Scientist: What surface does this antibody Fv cover on its target, a translation elongation factor-like protein from a Marinimicrobia bacterium?

The target sequence is: MKEEEIGYVSNFMGNISVVIIEMTSGTLETGDTVHFKGRTTDFSETVSSMQIDHESVDKVKKNDSLGLKVKNKVRKRDKVYKVVD

The starting design is: VH: EVQLVESGPALVKPTQTLTLTCSFSGFSLSTDGVTVSWIRQPPGKALEWLALIAVNPILDYITYSSSLKTRLTISKDTSKSQVVLTMTNMDPVDTATYYCARVVVNVEKKLGYIDLWGRGTLVTVSS VL: QPVLTQPPSASGTPGQRVTISCSGSSSIIGKGSVSWYQQVPGTAPKLLIYGGNKRPSGVPDRFSGSKSATSASLAISGLQSEDEADYYCAALLIETILYLVFGGGTKLTVL

Structure prediction before any mutation:
Amino acid sequence: MKEEEIGYVSNFMGNISVVIIEMTSGTLETGDTVHFKGRTTDFSETVSSMQIDHESVDKVKKNDSLGLKVKNKVRKRDKVYKVVD
Amino acid sequence: EVQLVESGPALVKPTQTLTLTCSFSGFSLSTDGVTVSWIRQPPGKALEWLALIAVNPILDYITYSSSLKTRLTISKDTSKSQVVLTMTNMDPVDTATYYCARVVVNVEKKLGYIDLWGRGTLVTVSS
Amino acid sequence: QPVLTQPPSASGTPGQRVTISCSGSSSIIGKGSVSWYQQVPGTAPKLLIYGGNKRPSGVPDRFSGSKSATSASLAISGLQSEDEADYYCAALLIETILYLVFGGGTKLTVL
Repeated sequence: MKEEEIGYVSNFMGNISVVIIEMTSGTLETGDTVHFKGRTTDFSETVSSMQIDHESVDKVKKNDSLGLKVKNKVRKRDKVYKVVD
Repeated sequence: EVQLVESGPALVKPTQTLTLTCSFSGFSLSTDGVTVSWIRQPPGKALEWLALIAVNPILDYITYSSSLKTRLTISKDTSKSQVVLTMTNMDPVDTATYYCARVVVNVEKKLGYIDLWGRGTLVTVSS
Repeated sequence: QPVLTQPPSASGTPGQRVTISCSGSSSIIGKGSVSWYQQVPGTAPKLLIYGGNKRPSGVPDRFSGSKSATSASLAISGLQSEDEADYYCAALLIETILYLVFGGGTKLTVL
């Protein structure tokens, strides 16, 4: 399974299970699989909904800050990878 | 004591933009994931959800009623401990009492509910 | 979008048990978080039941809630005259987005 690093977690809103991701490279679309990796974090999720600047979006790119609903806990500074292939 | 207080104009003319402010006391808007919603109720009619904001210093999470989304904007002013709702192109059918409310959300426990309502503010739209 | 359906009215006599229903899809009621609100005329609503069946502090235990995949129910036992009010079910969708839906409300009359 090939993965590309696309960003990192800048915050996690635990009560609503929304991660804030800072994109540092690549792109991310609804339906893609992301892999969160950190000291206590190692899981993958399918991207189901994303927001930029308070609006729902289907695609994000480098330098975007996005909110993403996730099913599992993440921590600040966890790395975010996009599963390719 | 924890309170939410709505403020804004009591009377708006058709086509004007309504701006409502929800002011907080007794809790901080700067806490991650504090969630506020606006709900309205036309006289003698049912409650209707409008918008929700879950606040965060980096990026807020916001949702809108699908039928009213194009007319609504919700935002925060952390320095004033306020949440602001803007609704464009007001019409007499938009006459209602507008409530702000605090929403408790815990996805792990599968909980989501309003634990605190403001008193409401009546907005009348007439020429 | 999502719809929650309640009967427009209900009635009972003091001391009796009354139930108020709330119907919706499994994606709303089954997977969402269901709550109930009491609104005395001229006042803001207040929370009665959250999480389908939980009572907040200060709500009498004669109020109870239950839900299935497509239906929720509020039960009021030992009906009292002060229970005359409007009752709303609501569901917060929490899995993919946060989205709040109210039922149409039920006017409860105590005879």

Colleague: It covers several strands and their adjoining loops. The target's Met13, Ile16, Val18, Ile20 and Leu66 offer nonpolar surface, alongside polar Asn11, Asn15, Ser49, Gln51, His54 and Lys69. Numbering runs sequentially along each chain, without an antibody scheme. Every structure and binding outcome here is a computational prediction, not a measurement. Each mutant is compared with the reference, the best design so far.

Scientist: What happens with heavy-chain Asp60 to Met plus Val107 to Phe?

Colleague: Predicted binding is far weaker. In the reference, Asp60 only grazes target Gln51 and His54, while Val107 rests against target Ile16 and Ser17 and shares a backbone hydrogen bond with Asn15. Phenylalanine might crowd that loop, but the mutant has no reliable placement, so neither substitution can be singled out.

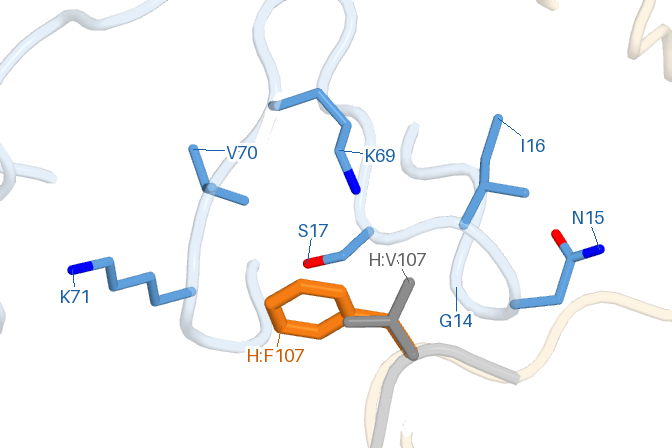
Heavy-chain Val107 to Phe, overlaid on the earlier pose near target Asn15, Ile16 and Ser17, with the old side chain gray, the new orange and target residues blue. These views use one predicted model apiece and draw its polar contacts as dashes; the text goes by what most predictions agree on, which may be fewer bonds.

Scientist: And heavy-chain Pro57 to Val?

Colleague: Predicted affinity is essentially unchanged. Either CDR-H2 residue just brushes target Asn11, so proline's rigid ring seems dispensable.

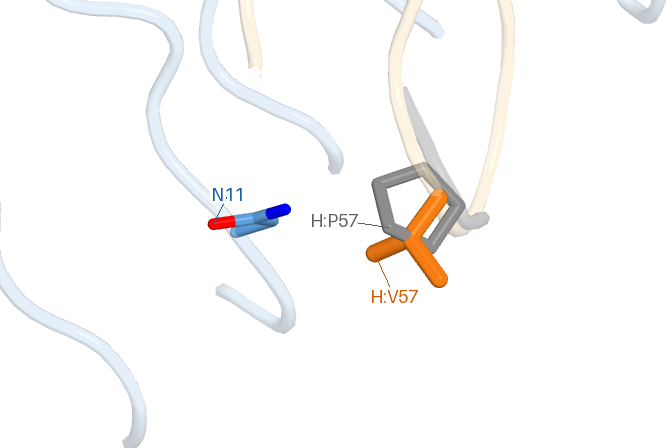
Heavy-chain Pro57 to Val beside target Asn11.

Scientist: What about heavy-chain Thr35 to Ile with light-chain Thr96 to Asp?

Colleague: Predicted affinity increases greatly, and this mutant becomes the reference. Heavy-chain position 35 stays at the fringe of target Asn15 and Ile16. Light-chain position 96 gives up a hydrogen bond to the backbone of target Ser49 or through its own, and lies loosely by Ser49 and Lys69. A negative charge near that lysine could help, but the contacts don't explain the gain or apportion it.

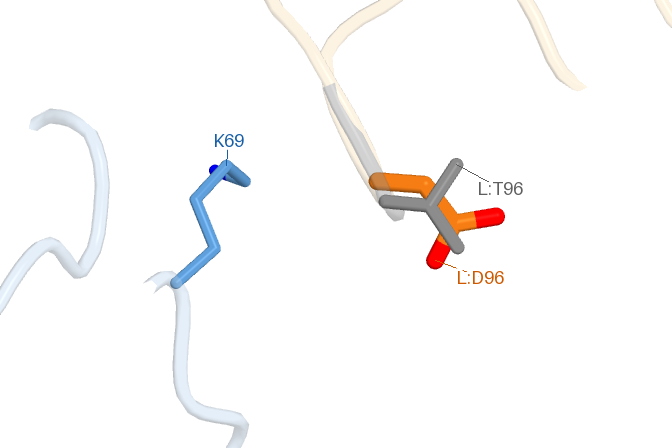
Light-chain Thr96 to Asp near target Lys69.

Scientist: Heavy-chain Asn56 to Ser, together with light-chain Glu95 to Leu?

Colleague: Predicted binding is weaker. Serine keeps asparagine's hydrogen bond to target Asn11 and its contact with Met13, but no longer reaches Ile20. Leucine, like glutamate, hardly meets target Lys69, though it removes a nearby negative charge. Either loss could matter.

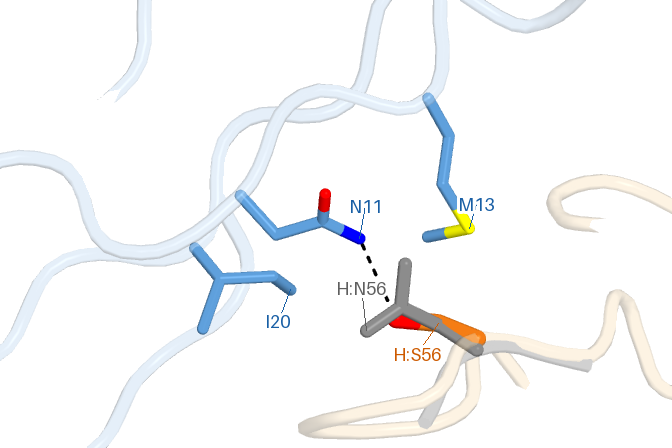
Heavy-chain Asn56 to Ser among target Asn11, Met13 and Ile20.

Scientist: How does heavy-chain Asp60 to His with Val105 to Asn fare?

Colleague: It is far less likely to bind, by the model, which finds no dependable pose. Val105 in CDR-H3 normally leans on target Ile16, a poor partner for polar asparagine. Losing Asp60 near target His54 may also contribute.

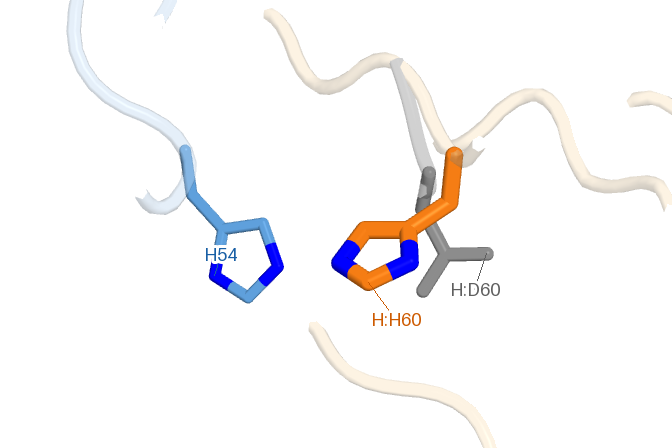
Heavy-chain Asp60 to His, overlaid on the earlier pose beside target His54.

Scientist: What does heavy-chain Asn56 to Thr do alone?

Colleague: It is predicted to destabilize the complex severely. Contact with target Met13 survives, but the Asn11 hydrogen bond and Ile20 contact disappear. Heavy-chain Asp60 gains a backbone hydrogen bond with target His54, and light-chain Asp96 a salt bridge with target Lys71, without compensating. Like serine, threonine may be too short to span this site.

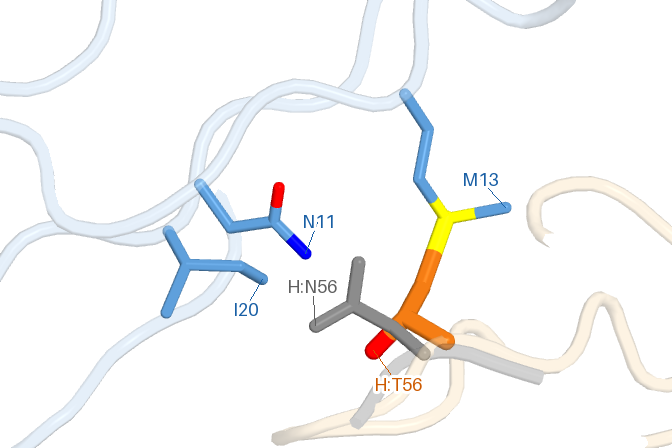
Heavy-chain Asn56 to Thr with target Asn11, Met13 and Ile20.

Scientist: And heavy-chain Asp32 to Tyr?

Colleague: Predicted affinity decreases. This CDR-H1 aspartate bonds to target Asn11 in the starting design but has no steady contact in the current reference. Tyrosine adds a hydrogen bond to the backbone of target Gly14, so the contacts leave the decline unexplained.

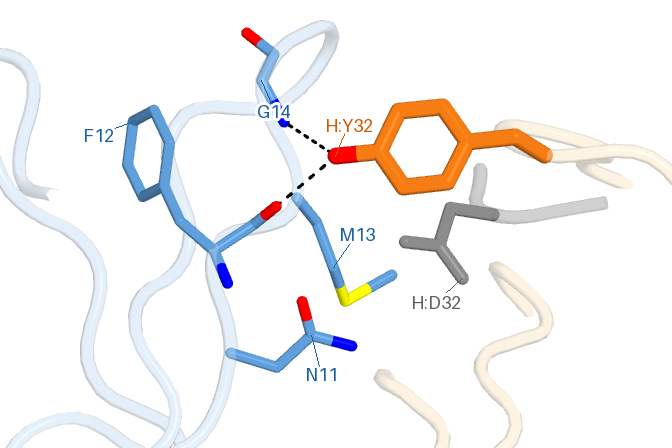
Heavy-chain Asp32 to Tyr near target Asn11, Met13 and Gly14.

Scientist: What about light-chain Ile94 to Leu?

Colleague: Predicted binding holds steady. Both CDR-L3 residues make a backbone hydrogen bond with target Lys69, which apparently doesn't depend on side-chain branching.

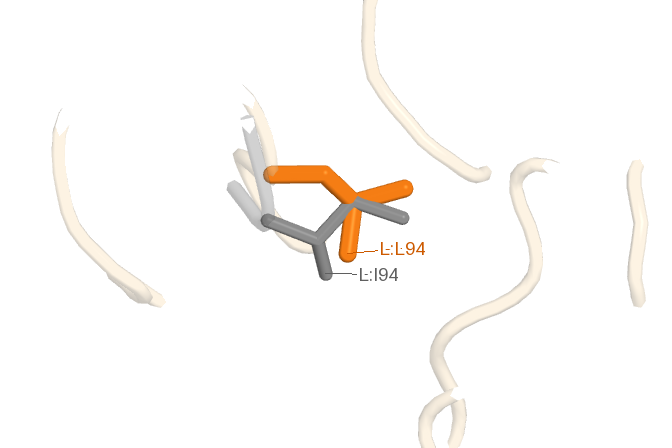
Light-chain Ile94 to Leu, with no target residue close enough to draw.

Scientist: Suppose heavy-chain Pro57 to Val is paired with Tyr61 to Val?

Colleague: Predicted binding is much weaker, with no trustworthy pose. Tyr61 in CDR-H2 spreads across target Ile16, Val18, Gln51 and Lys69, an area valine is unlikely to cover. Since the Pro57 substitution alone is neutral in the starting design, losing the ring is the likelier cause.

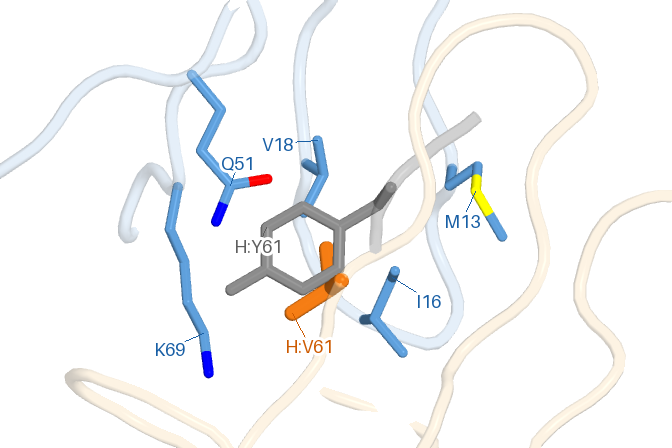
Heavy-chain Tyr61 to Val by target Ile16, Val18, Gln51 and Lys69.

Scientist: And heavy-chain Val105 to Thr?

Colleague: The mutant is less likely to bind, by the model. Threonine still touches target Ile16 and adds a hydrogen bond to the Asn15 backbone, but heavy-chain Val107 loses its own backbone bond to Asn15. The hydroxyl may disturb that pairing while making the surface against Ile16 more polar.

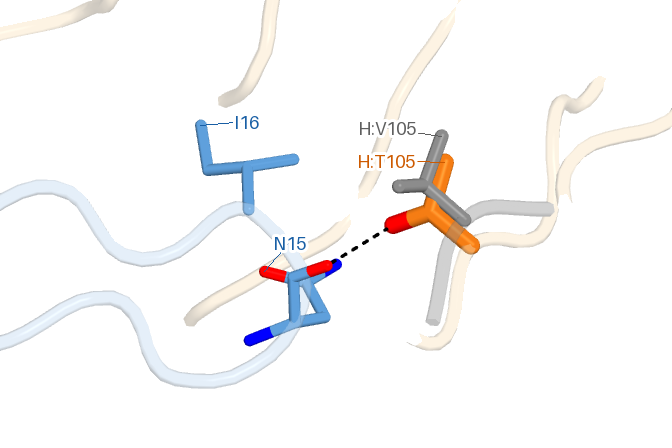
Heavy-chain Val105 to Thr beside target Asn15 and Ile16.

Scientist: What does light-chain Glu95 to Asp do?

Colleague: Predicted affinity stays about level. The shorter side chain keeps the charge, and both make only marginal contact with target Lys69.

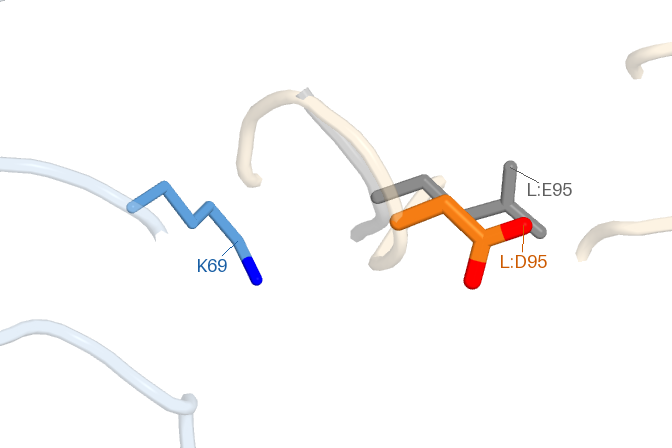
Light-chain Glu95 to Asp near target Lys69.

Scientist: Heavy-chain Ile35 to His, along with Tyr61 to Gln?

Colleague: Predicted affinity decreases sharply, and the antibody cannot be placed reliably. Ile35 only skims target Asn15 and Ile16, whereas Tyr61 makes broad contact. Flexible, polar glutamine probably replaces that ring poorly, though histidine may share the blame.

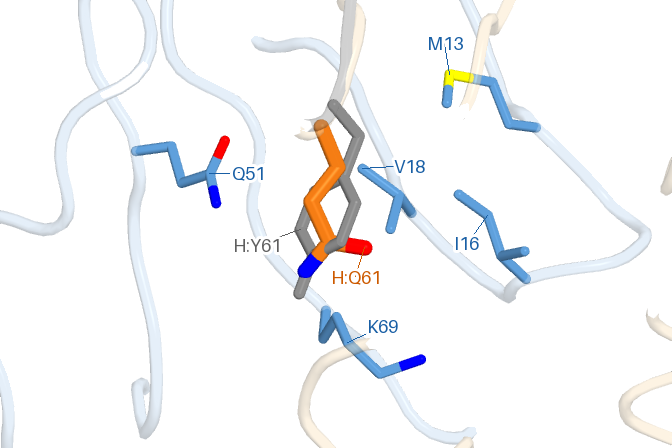
Heavy-chain Tyr61 to Gln, overlaid on the earlier pose by target Ile16, Val18, Gln51 and Lys69.

Scientist: And light-chain Ile94 to Met?

Colleague: Predicted binding is about the same. The backbone hydrogen bond with target Lys69 persists, as with leucine. Heavy-chain Val107 picks up contact with target Asn15, to no evident benefit.

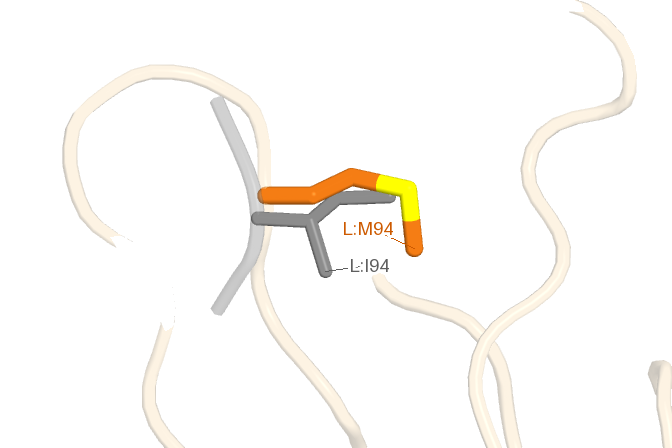
Light-chain Ile94 to Met, with no target residue near enough to show.

Scientist: What about heavy-chain Tyr61 to Trp?

Colleague: It is predicted to stabilize the complex, and becomes the reference. Tryptophan retains target Ile16, Val18, Gln51 and Lys69 and extends to Ser49 and Gly67. Glycine has no side chain, which plausibly leaves room for the larger ring to lie against the strand. Light-chain Asp96 also gains a backbone hydrogen bond with target Lys69.

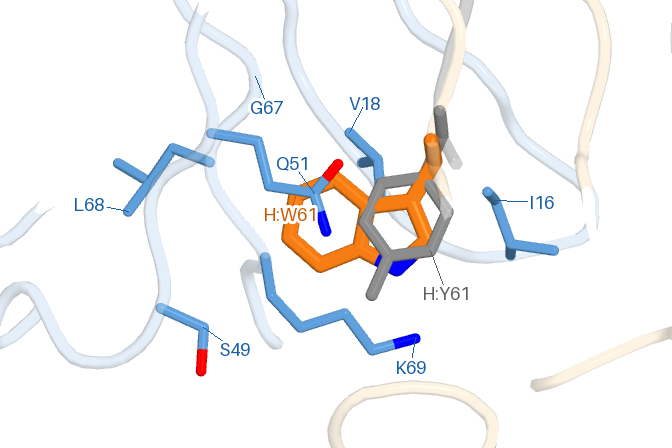
Heavy-chain Tyr61 to Trp amid target Ile16, Val18, Ser49, Gln51, Gly67 and Lys69.

Scientist: How does light-chain Leu98 to Tyr compare?

Colleague: Predicted binding is far weaker. Leucine in CDR-L3 simply sits against target Ile16. Tyrosine keeps that contact, bonds to the Ile16 backbone and reaches Lys69. These additions don't explain the decline, although the ring may crowd a region heavy-chain Trp61 already occupies.

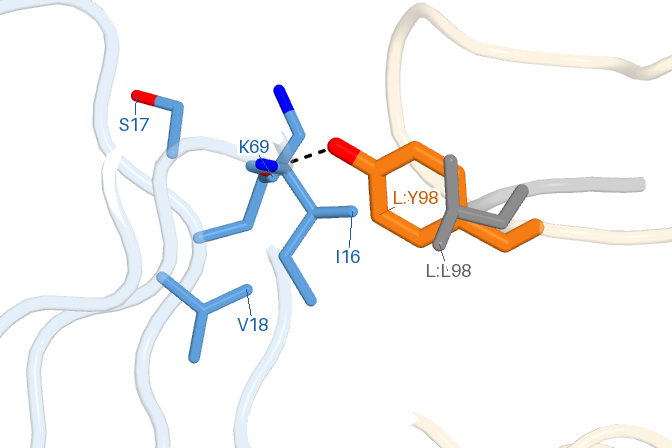
Light-chain Leu98 to Tyr near target Ile16 and Lys69.

Scientist: And light-chain Ile97 to Val?

Colleague: Predicted affinity hardly moves. Both residues merely graze target Ser49, so the missing carbon seems to contribute little.

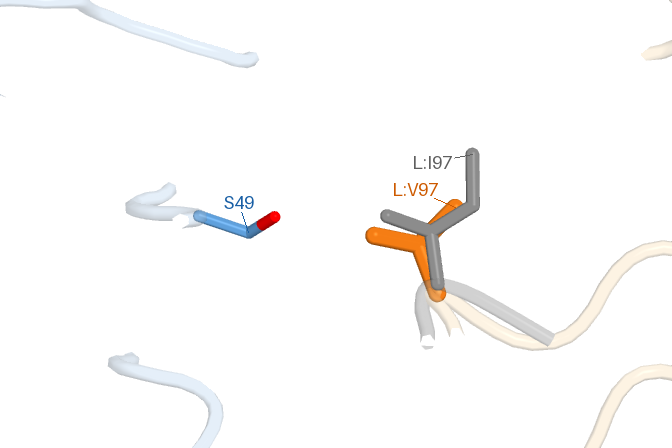
Light-chain Ile97 to Val beside target Ser49.

Scientist: What about light-chain Ile97 to Leu with Leu98 to Phe?

Colleague: The pair is predicted to destabilize the complex greatly. Position 97 remains peripheral to target Ser49, while Phe98 touches target Lys69 as well as Ile16. Heavy-chain Trp61 loses contact with that lysine, and light-chain Ile94 and Asp96 lose their backbone bonds with it. Given the tyrosine result, I suspect the ring disrupts the arrangement around Lys69, though its effect isn't isolated.

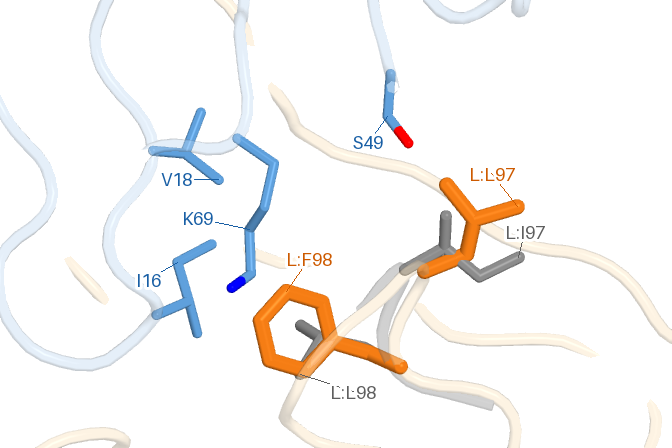
Light-chain Leu98 to Phe and Ile97 to Leu near target Ile16, Ser49 and Lys69.

Scientist: And heavy-chain Trp61 to Tyr with light-chain Leu98 to Pro?

Colleague: Predicted affinity decreases steeply. Tyrosine gains target Met13 but gives up Ser49, Gly67 and Lys69. Proline scarcely reaches target Ile16, and heavy-chain Val107 loses contact with target Ser17. Undoing the tryptophan gain probably costs something, and proline may add to it by uncovering Ile16.

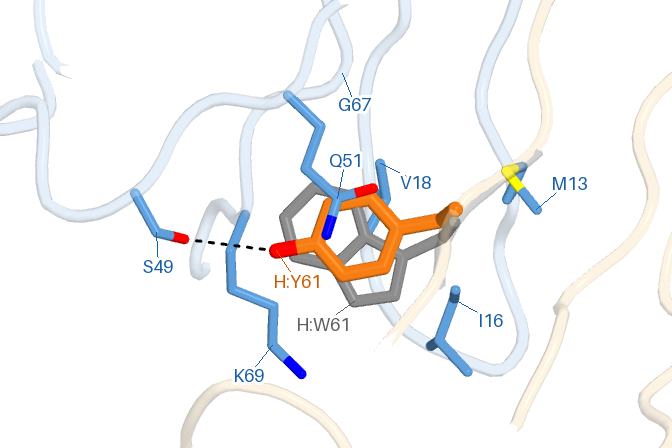
Heavy-chain Trp61 to Tyr among target Met13, Ile16, Val18, Ser49, Gln51, Gly67 and Lys69.

Scientist: Which design comes out best overall?

Colleague: The one carrying heavy-chain Thr35 to Ile and Tyr61 to Trp with light-chain Thr96 to Asp. Its predicted binding is far stronger than the starting design's, although the modelled interface is only moderately confident.

Its sequence is: VH: EVQLVESGPALVKPTQTLTLTCSFSGFSLSTDGVIVSWIRQPPGKALEWLALIAVNPILDWITYSSSLKTRLTISKDTSKSQVVLTMTNMDPVDTATYYCARVVVNVEKKLGYIDLWGRGTLVTVSS VL: QPVLTQPPSASGTPGQRVTISCSGSSSIIGKGSVSWYQQVPGTAPKLLIYGGNKRPSGVPDRFSGSKSATSASLAISGLQSEDEADYYCAALLIEDILYLVFGGGTKLTVL

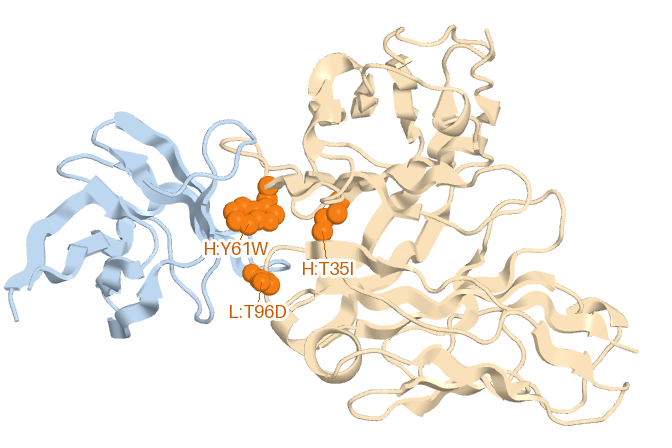
The final complex, with the target pale blue, the binder pale orange and side chains that differ from the start as orange spheres.

Scientist: So what does this target want from a binder?

Colleague: The predictions favor a broad aromatic at heavy-chain position 61, with tryptophan the best tried, over target Val18, Gly67 and their neighbors. They favor compact nonpolar side chains around target Ile16: heavy-chain Val105 and Val107 and light-chain Leu98. Heavy-chain Asn56 suits target Met13 and Ile20, although its Asn11 hydrogen bond is absent from the final model.

Heavy-chain Ile58 and Leu59 also cover target Ile20, and Ile62 meets Gln51 and His54, but these go untested. Heavy-chain Asp60 ends up bonded to target His54, and light-chain Ile94 and Asp96 make backbone bonds with target Lys69. Heavy-chain Ile35 and light-chain Asp96 are favored as a pair. Heavy-chain position 57 and light-chain positions 94, 95 and 97 tolerate the modest substitutions tried singly.

The predictions disfavor rings at light-chain position 98 and, on the heavy chain, tyrosine at 32, shorter side chains at 56, polar ones at 105 and, probably, nonaromatic ones at 61. An extra hydrogen bond is not enough by itself: several mutants gain one while their predicted binding weakens.